# Sequence variants of a minibinder against a Streptomyces oxidase family protein

The target was a pyridoxamine 5'-phosphate oxidase family protein from Streptomyces.

Target sequence: MPSGDQLQDERLAFELLGRTDYGRVATSMRALPFLAAARHVVVDGRILLRMHKGYGYHEACIGSVVAYGADNLSAETARTGQWTVQFVGLCEAIEPTTAELELFGPGPHYVDGELYDPVYMRIEPQLATVHTLYGGRQRQLQRTF

Starting binder sequence: NKNGLTHKEQLEIFKKLVLIEAFARIGQLKAPKYLSKESAQKIKEALDKVIDAVMKIIEIVFE

All structures and binding outcomes described here were computed, not measured.

## Helix 1 near target V65

The first candidate, K33R, improved predicted binding relative to the starting sequence. Binder K33, on helix 1, had only grazed target V65 and L90, and arginine kept these light contacts while also brushing target G63. Its longer reach and flat guanidinium group may suit this edge of the site, although the contacts changed little. K33R was carried forward into the parent sequence, the best design so far, on which the next candidate was built.

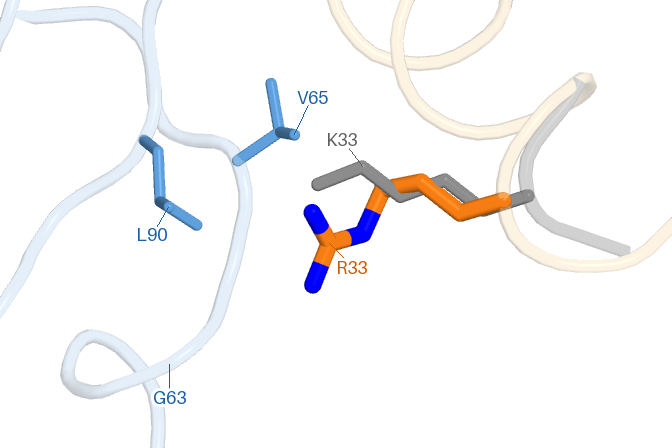
K33R beside target G63, V65 and L90, with the old side chain in gray, the new one in orange and target residues in blue. Throughout, dashed lines are the polar contacts of just the one model drawn; the discussion ignores those that don't recur across predictions.

The computed effect of I26A on binding was negative. Binder I26 had nestled against target A26, V65, V66 and A67, whereas alanine only skimmed this hydrophobic patch. Binder R25 also lost its packing against target V88 and its hydrogen bond to Q142. New contacts from binder L11, F14 and V18 apparently did not compensate, and I26 was retained.

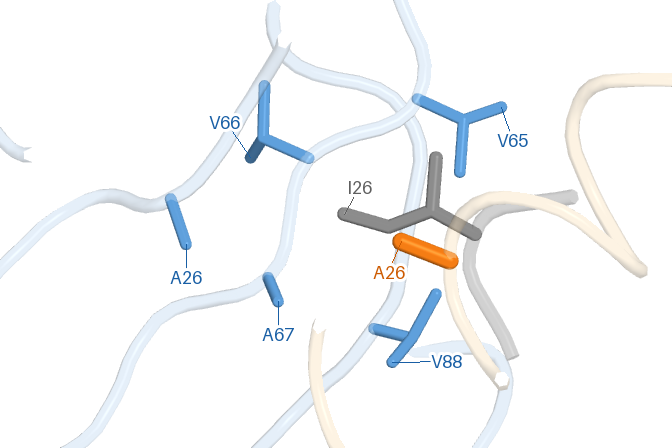
I26A with target A26, V65, V66, A67 and V88.

## Contacts from both helices

Calculations indicated that F23N/M55H strongly disfavored complex formation. In the parent, binder F23 on helix 1 lay against target A26, T27 and P33, and binder M55 on helix 2 against target H131 and Q140. The candidate could not be placed reliably on the target. Exchanging an aromatic ring for a small amide on a largely nonpolar surface was a plausible cause, but neither change was tested alone. Both were dropped.

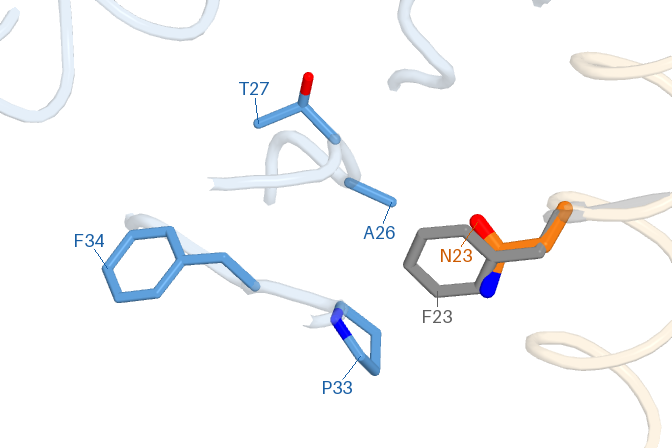
F23N laid onto the parent's pose, with target A26, T27, P33 and F34.

When the binder was altered by M55N, its modelled grip on the target stayed about as it was. Methionine's packing against target H131 and Q140 gave way to a hydrogen bond from asparagine to Q140. Both target residues are polar, which may explain why one kind of contact could stand in for the other. The parent sequence kept M55.

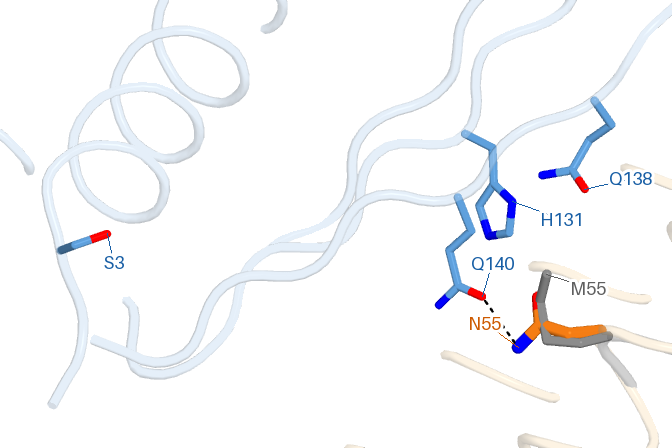
M55N with target S3, H131, Q138 and Q140.

K15L was predicted to render the binder far less potent at binding the target. Binder K15 had rested against target loop residue L73, and with leucine there the complex had no dependable arrangement. Leucine would seem a natural partner for L73, so packing alone did not explain the result; lysine's charge or flexibility may have mattered. The change was not adopted.

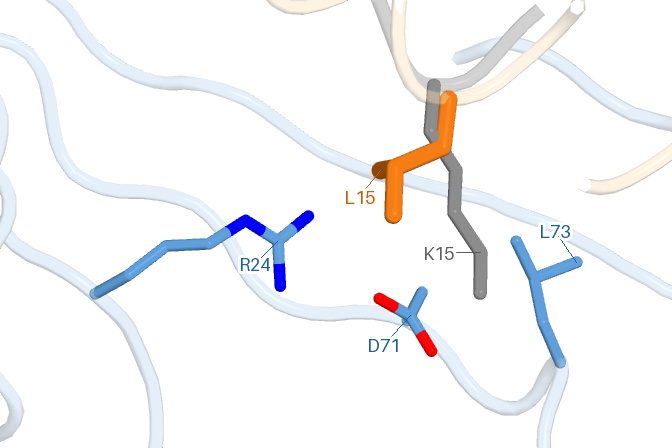
K15L with target R24, D71 and L73.

Relative to the parent sequence, R25K/Y34E improved predicted binding. Binder K25 kept arginine's contact with target L127 and its hydrogen bond to Q142, gave up the packing against V88, and added a hydrogen bond to T129. Elsewhere, binder V18 settled against target T84, and binder K30 hydrogen-bonded to the backbone of target S28. Binder position 34 made no lasting contact as either tyrosine or glutamate. The compact amine of lysine may fit better among these polar groups, but an indirect contribution from E34 could not be excluded. Both changes entered the parent sequence.

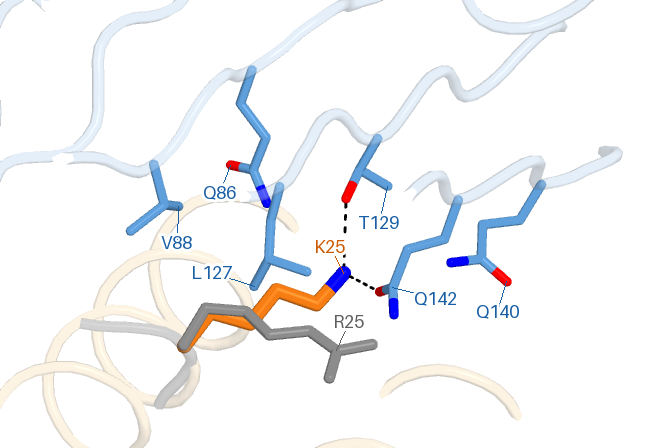
R25K with target Q86, V88, L127, T129, Q140 and Q142.

The effect of I57A on computed binding was strongly negative. Binder I57, on helix 2, had no persistent contact with the target, yet the alanine candidate yielded no trustworthy complex. Interface contacts did not account for this. One possibility is that the bulky isoleucine helps hold the binder's helices in their binding shape. I57 was retained.

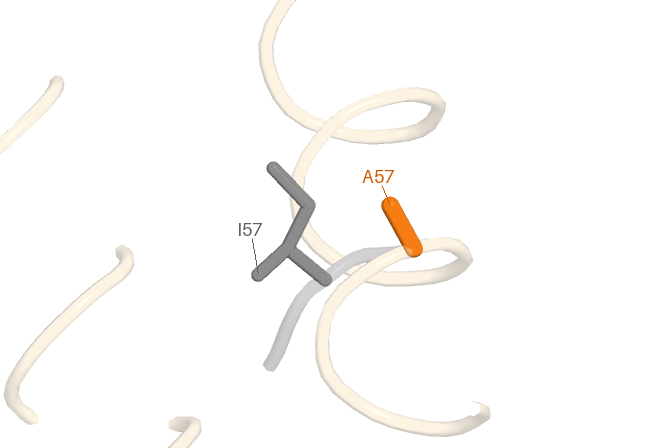
I57A laid onto the parent's pose, with no target residue close enough to be drawn.

## The middle of helix 1

In the calculations, K15V/V18L heavily disfavored association with the target. Binder K15 had contacted target L73 and binder V18 had contacted target T84, but the candidate's position on the target was unresolved. The result was consistent with K15L, which also put a nonpolar residue at position 15, although a larger residue at 18 could have added crowding. Neither change was kept.

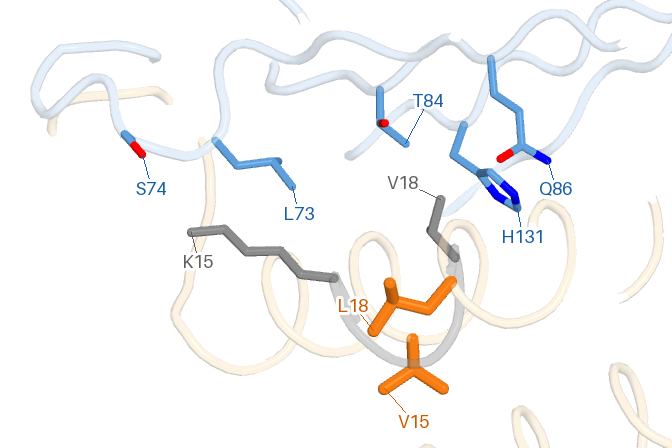
K15V/V18L laid onto the parent's pose, with target L73, S74, T84, Q86 and H131.

The change E21K greatly loosened the binder's expected hold on the target. Binder E21 had formed a hydrogen bond with target H131, and no reliable binding mode emerged with lysine. Lysine reverses the charge and cannot accept a hydrogen bond as a carboxylate does; it might also repel binder K25, one helical turn away. Glutamate stayed in the parent sequence.

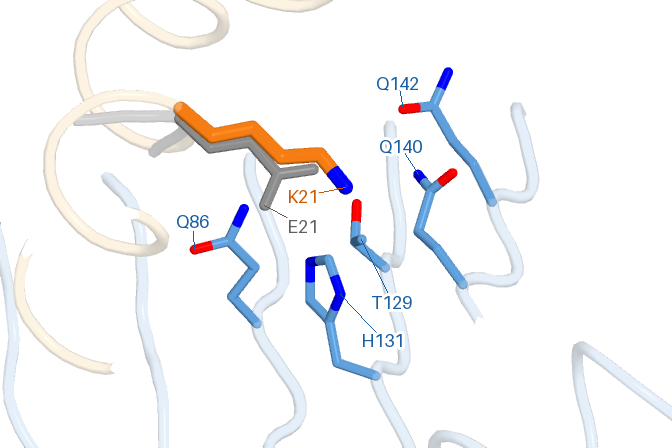
E21K laid onto the parent's pose, with target Q86, T129, H131, Q140 and Q142.

According to the predictions, I26R made the binder much less potent at binding. Isoleucine had covered target A26, V65, V66 and A67, and the arginine candidate had no well-defined placement. A long, charged side chain was probably hard to bury against this nonpolar patch. Together with I26A, this suggested that the position needed both bulk and hydrophobicity, and I26 again remained.

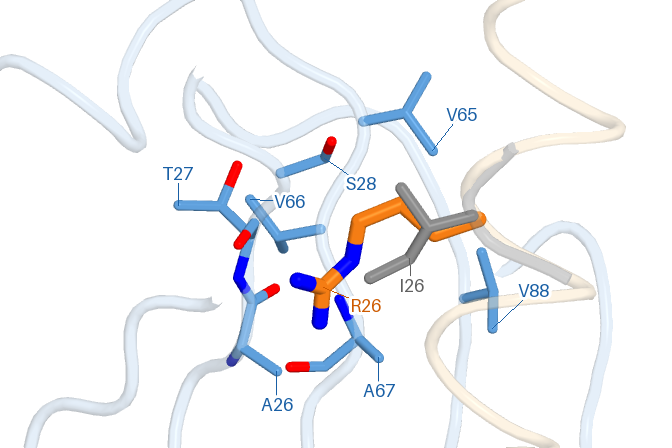
I26R laid onto the parent's pose, with target residues including A26, V65, V66 and A67.

The K15R/A22Q candidate reduced predicted binding relative to the parent sequence. Binder R15 preserved the contact with target L73 and added a hydrogen bond to S74, while binder Q22 pressed against target A67 and Q86, which alanine had only brushed. However, binder V18 shifted from target T84 to Q86, and binder K30 lost its bond to the backbone of target S28. The larger side chains may have nudged the helix out of its preferred position, though their effects could not be separated. The parent sequence was unchanged.

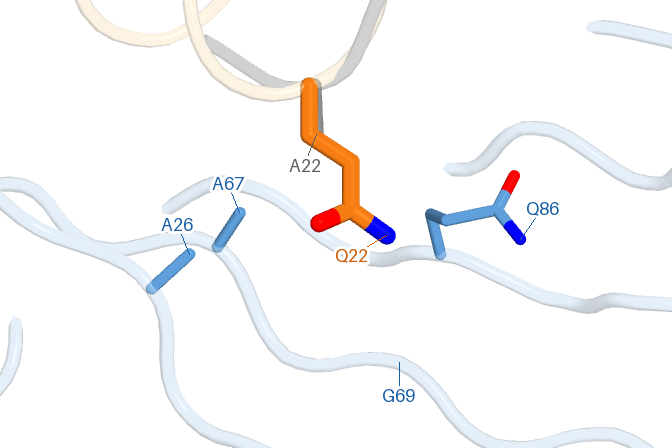
A22Q with target A26, A67, G69 and Q86.

## Along helix 1 and the end of helix 2

P32K had a positive effect on computed binding. Neither proline nor lysine at binder position 32 made sustained contact with the target. Elsewhere, binder E21 gained a hydrogen bond to target Q140 and binder R33 packed against target L90, while binder K30 lost its bond to the backbone of target S28. Proline lacks the backbone NH that a regular helix uses for hydrogen bonding, so replacing it may have steadied helix 1. P32K was carried forward.

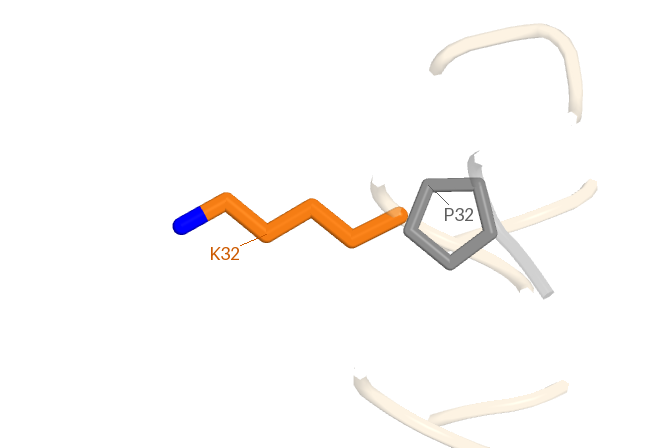
P32K, with no target residue near enough to be shown.

Modelling indicated that K15V/K25R strongly disfavored complex formation. In the parent, binder K15 contacted target L73, and binder K25 lay against target L127 with hydrogen bonds to T129 and Q142. The candidate gave no credible bound structure. Arginine at 25 had been compatible with a defined complex in earlier parents, so suspicion fell mainly on K15V, although that change was never tested alone. Both lysines were retained.

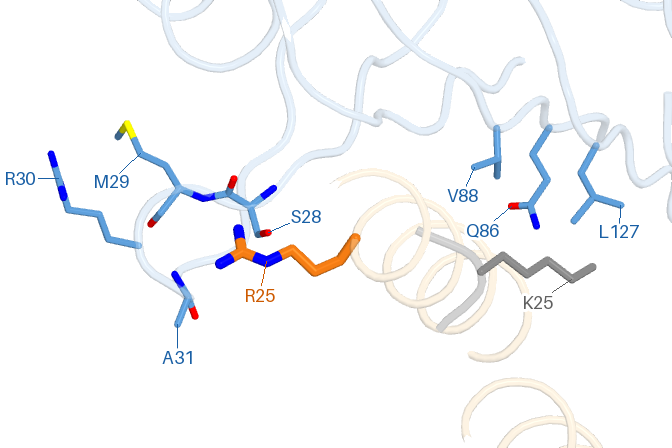
K25R laid onto the parent's pose, with target residues including S28, Q86, V88 and L127.

With F62M, the binder's predicted grip was essentially unchanged. Binder F62, near the end of helix 2, had leaned on target L133 and Q138, and methionine kept only the L133 contact. A flexible hydrophobic side chain therefore seemed sufficient here. The parent sequence kept F62.

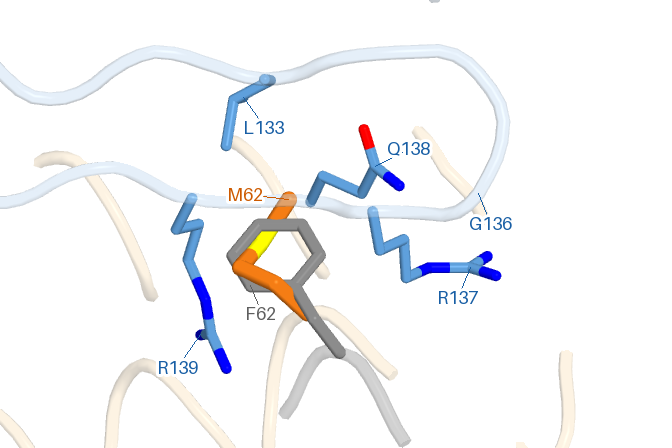
F62M with target L133, G136, R137, Q138 and R139.

L29D was expected, from the calculations, to leave the binder far less able to bind. Binder L29 had sat against target V65, V88, G89 and Q126, and the aspartate candidate could not be positioned with confidence. A short carboxylate would probably lose this packing and be costly to strip of water on a mostly nonpolar surface. The change was discarded.

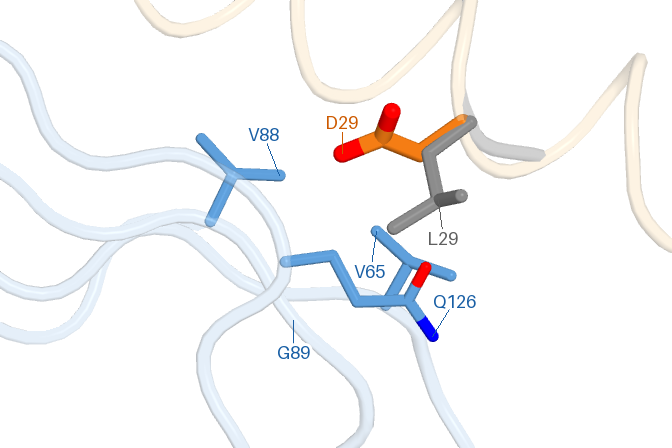
L29D laid onto the parent's pose, with target V65, V88, G89 and Q126.

## The N-terminal part of helix 1

Compared with the parent sequence, F14L reduced modelled binding. The ring of binder F14 had spanned target L73, T84, H131, L133 and Q138, whereas leucine made only glancing contacts there. Binder V18 also lost its packing against target T84, binder E21 its hydrogen bond to target Q140, and binder L29 its packing against target V88. Binder L11 gained contact with target L73, but leucine at 14 appeared too small to replace the ring, and F14 was retained.

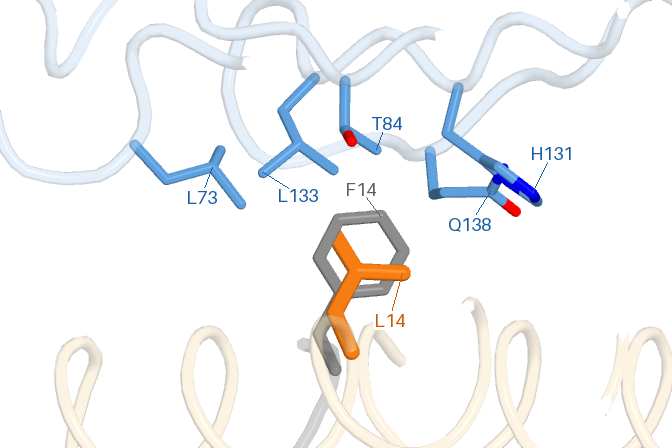
F14L with target L73, T84, H131, L133 and Q138.

The predicted effect of H7E on binding was roughly neutral. Binder H7 had formed a hydrogen bond with target Q82, and glutamate made no stable contact. That peripheral bond probably contributed little, as is common where water can take a partner's place. The change was not carried forward.

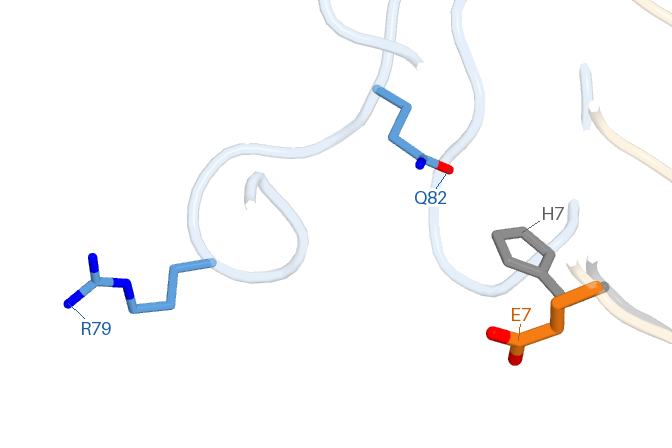
H7E with target R79 and Q82.

## The whole interface

The best design overall was R25K/P32K/K33R/Y34E. Its predicted binding was far better than that of the starting sequence, and its interface was modelled with confidence.

Final binder sequence: NKNGLTHKEQLEIFKKLVLIEAFAKIGQLKAKRELSKESAQKIKEALDKVIDAVMKIIEIVFE

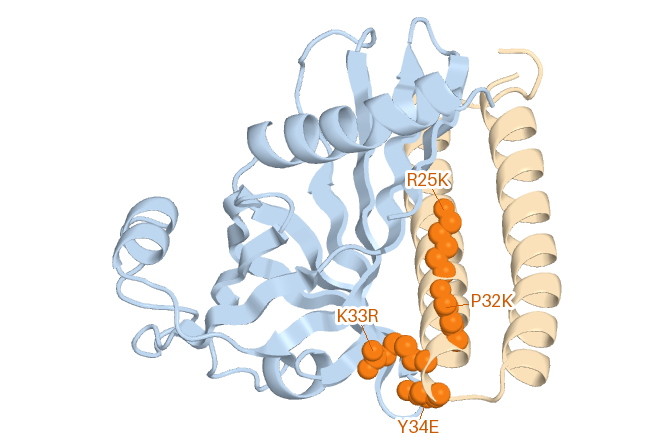
The final complex, with the target in pale blue, the binder in pale orange and the side chains that differ from the start as orange spheres.

The predictions favored a binder that laid large hydrophobic side chains from helix 1 across the target's strands. These were an aromatic ring at 14 against target L73, T84, H131 and L133, isoleucine at 26 against target V65, V66 and A67, and leucine at 29 against target V65 and V88. Binder F23, against target A26, T27 and P33, probably belonged to this group, though it was changed only in a pair.

Among charged binder residues, the predictions favored lysine at 15 beside target L73, glutamate at 21 bonding to target H131 and Q140, and arginine at 33 against target L90. Lysine at 25, bonding to target T129 and Q142, was favored together with glutamate at 34. Away from the contact surface, lysine was preferred to proline at 32, and isoleucine to alanine at 57. Binder positions 7, 55 and 62 were more permissive, accepting glutamate, asparagine and methionine, respectively.

The predictions argued against smaller side chains at binder positions 14, 26 or 57, charged ones at 26 or 29, a reversed charge at 21, and a nonpolar replacement for lysine at 15.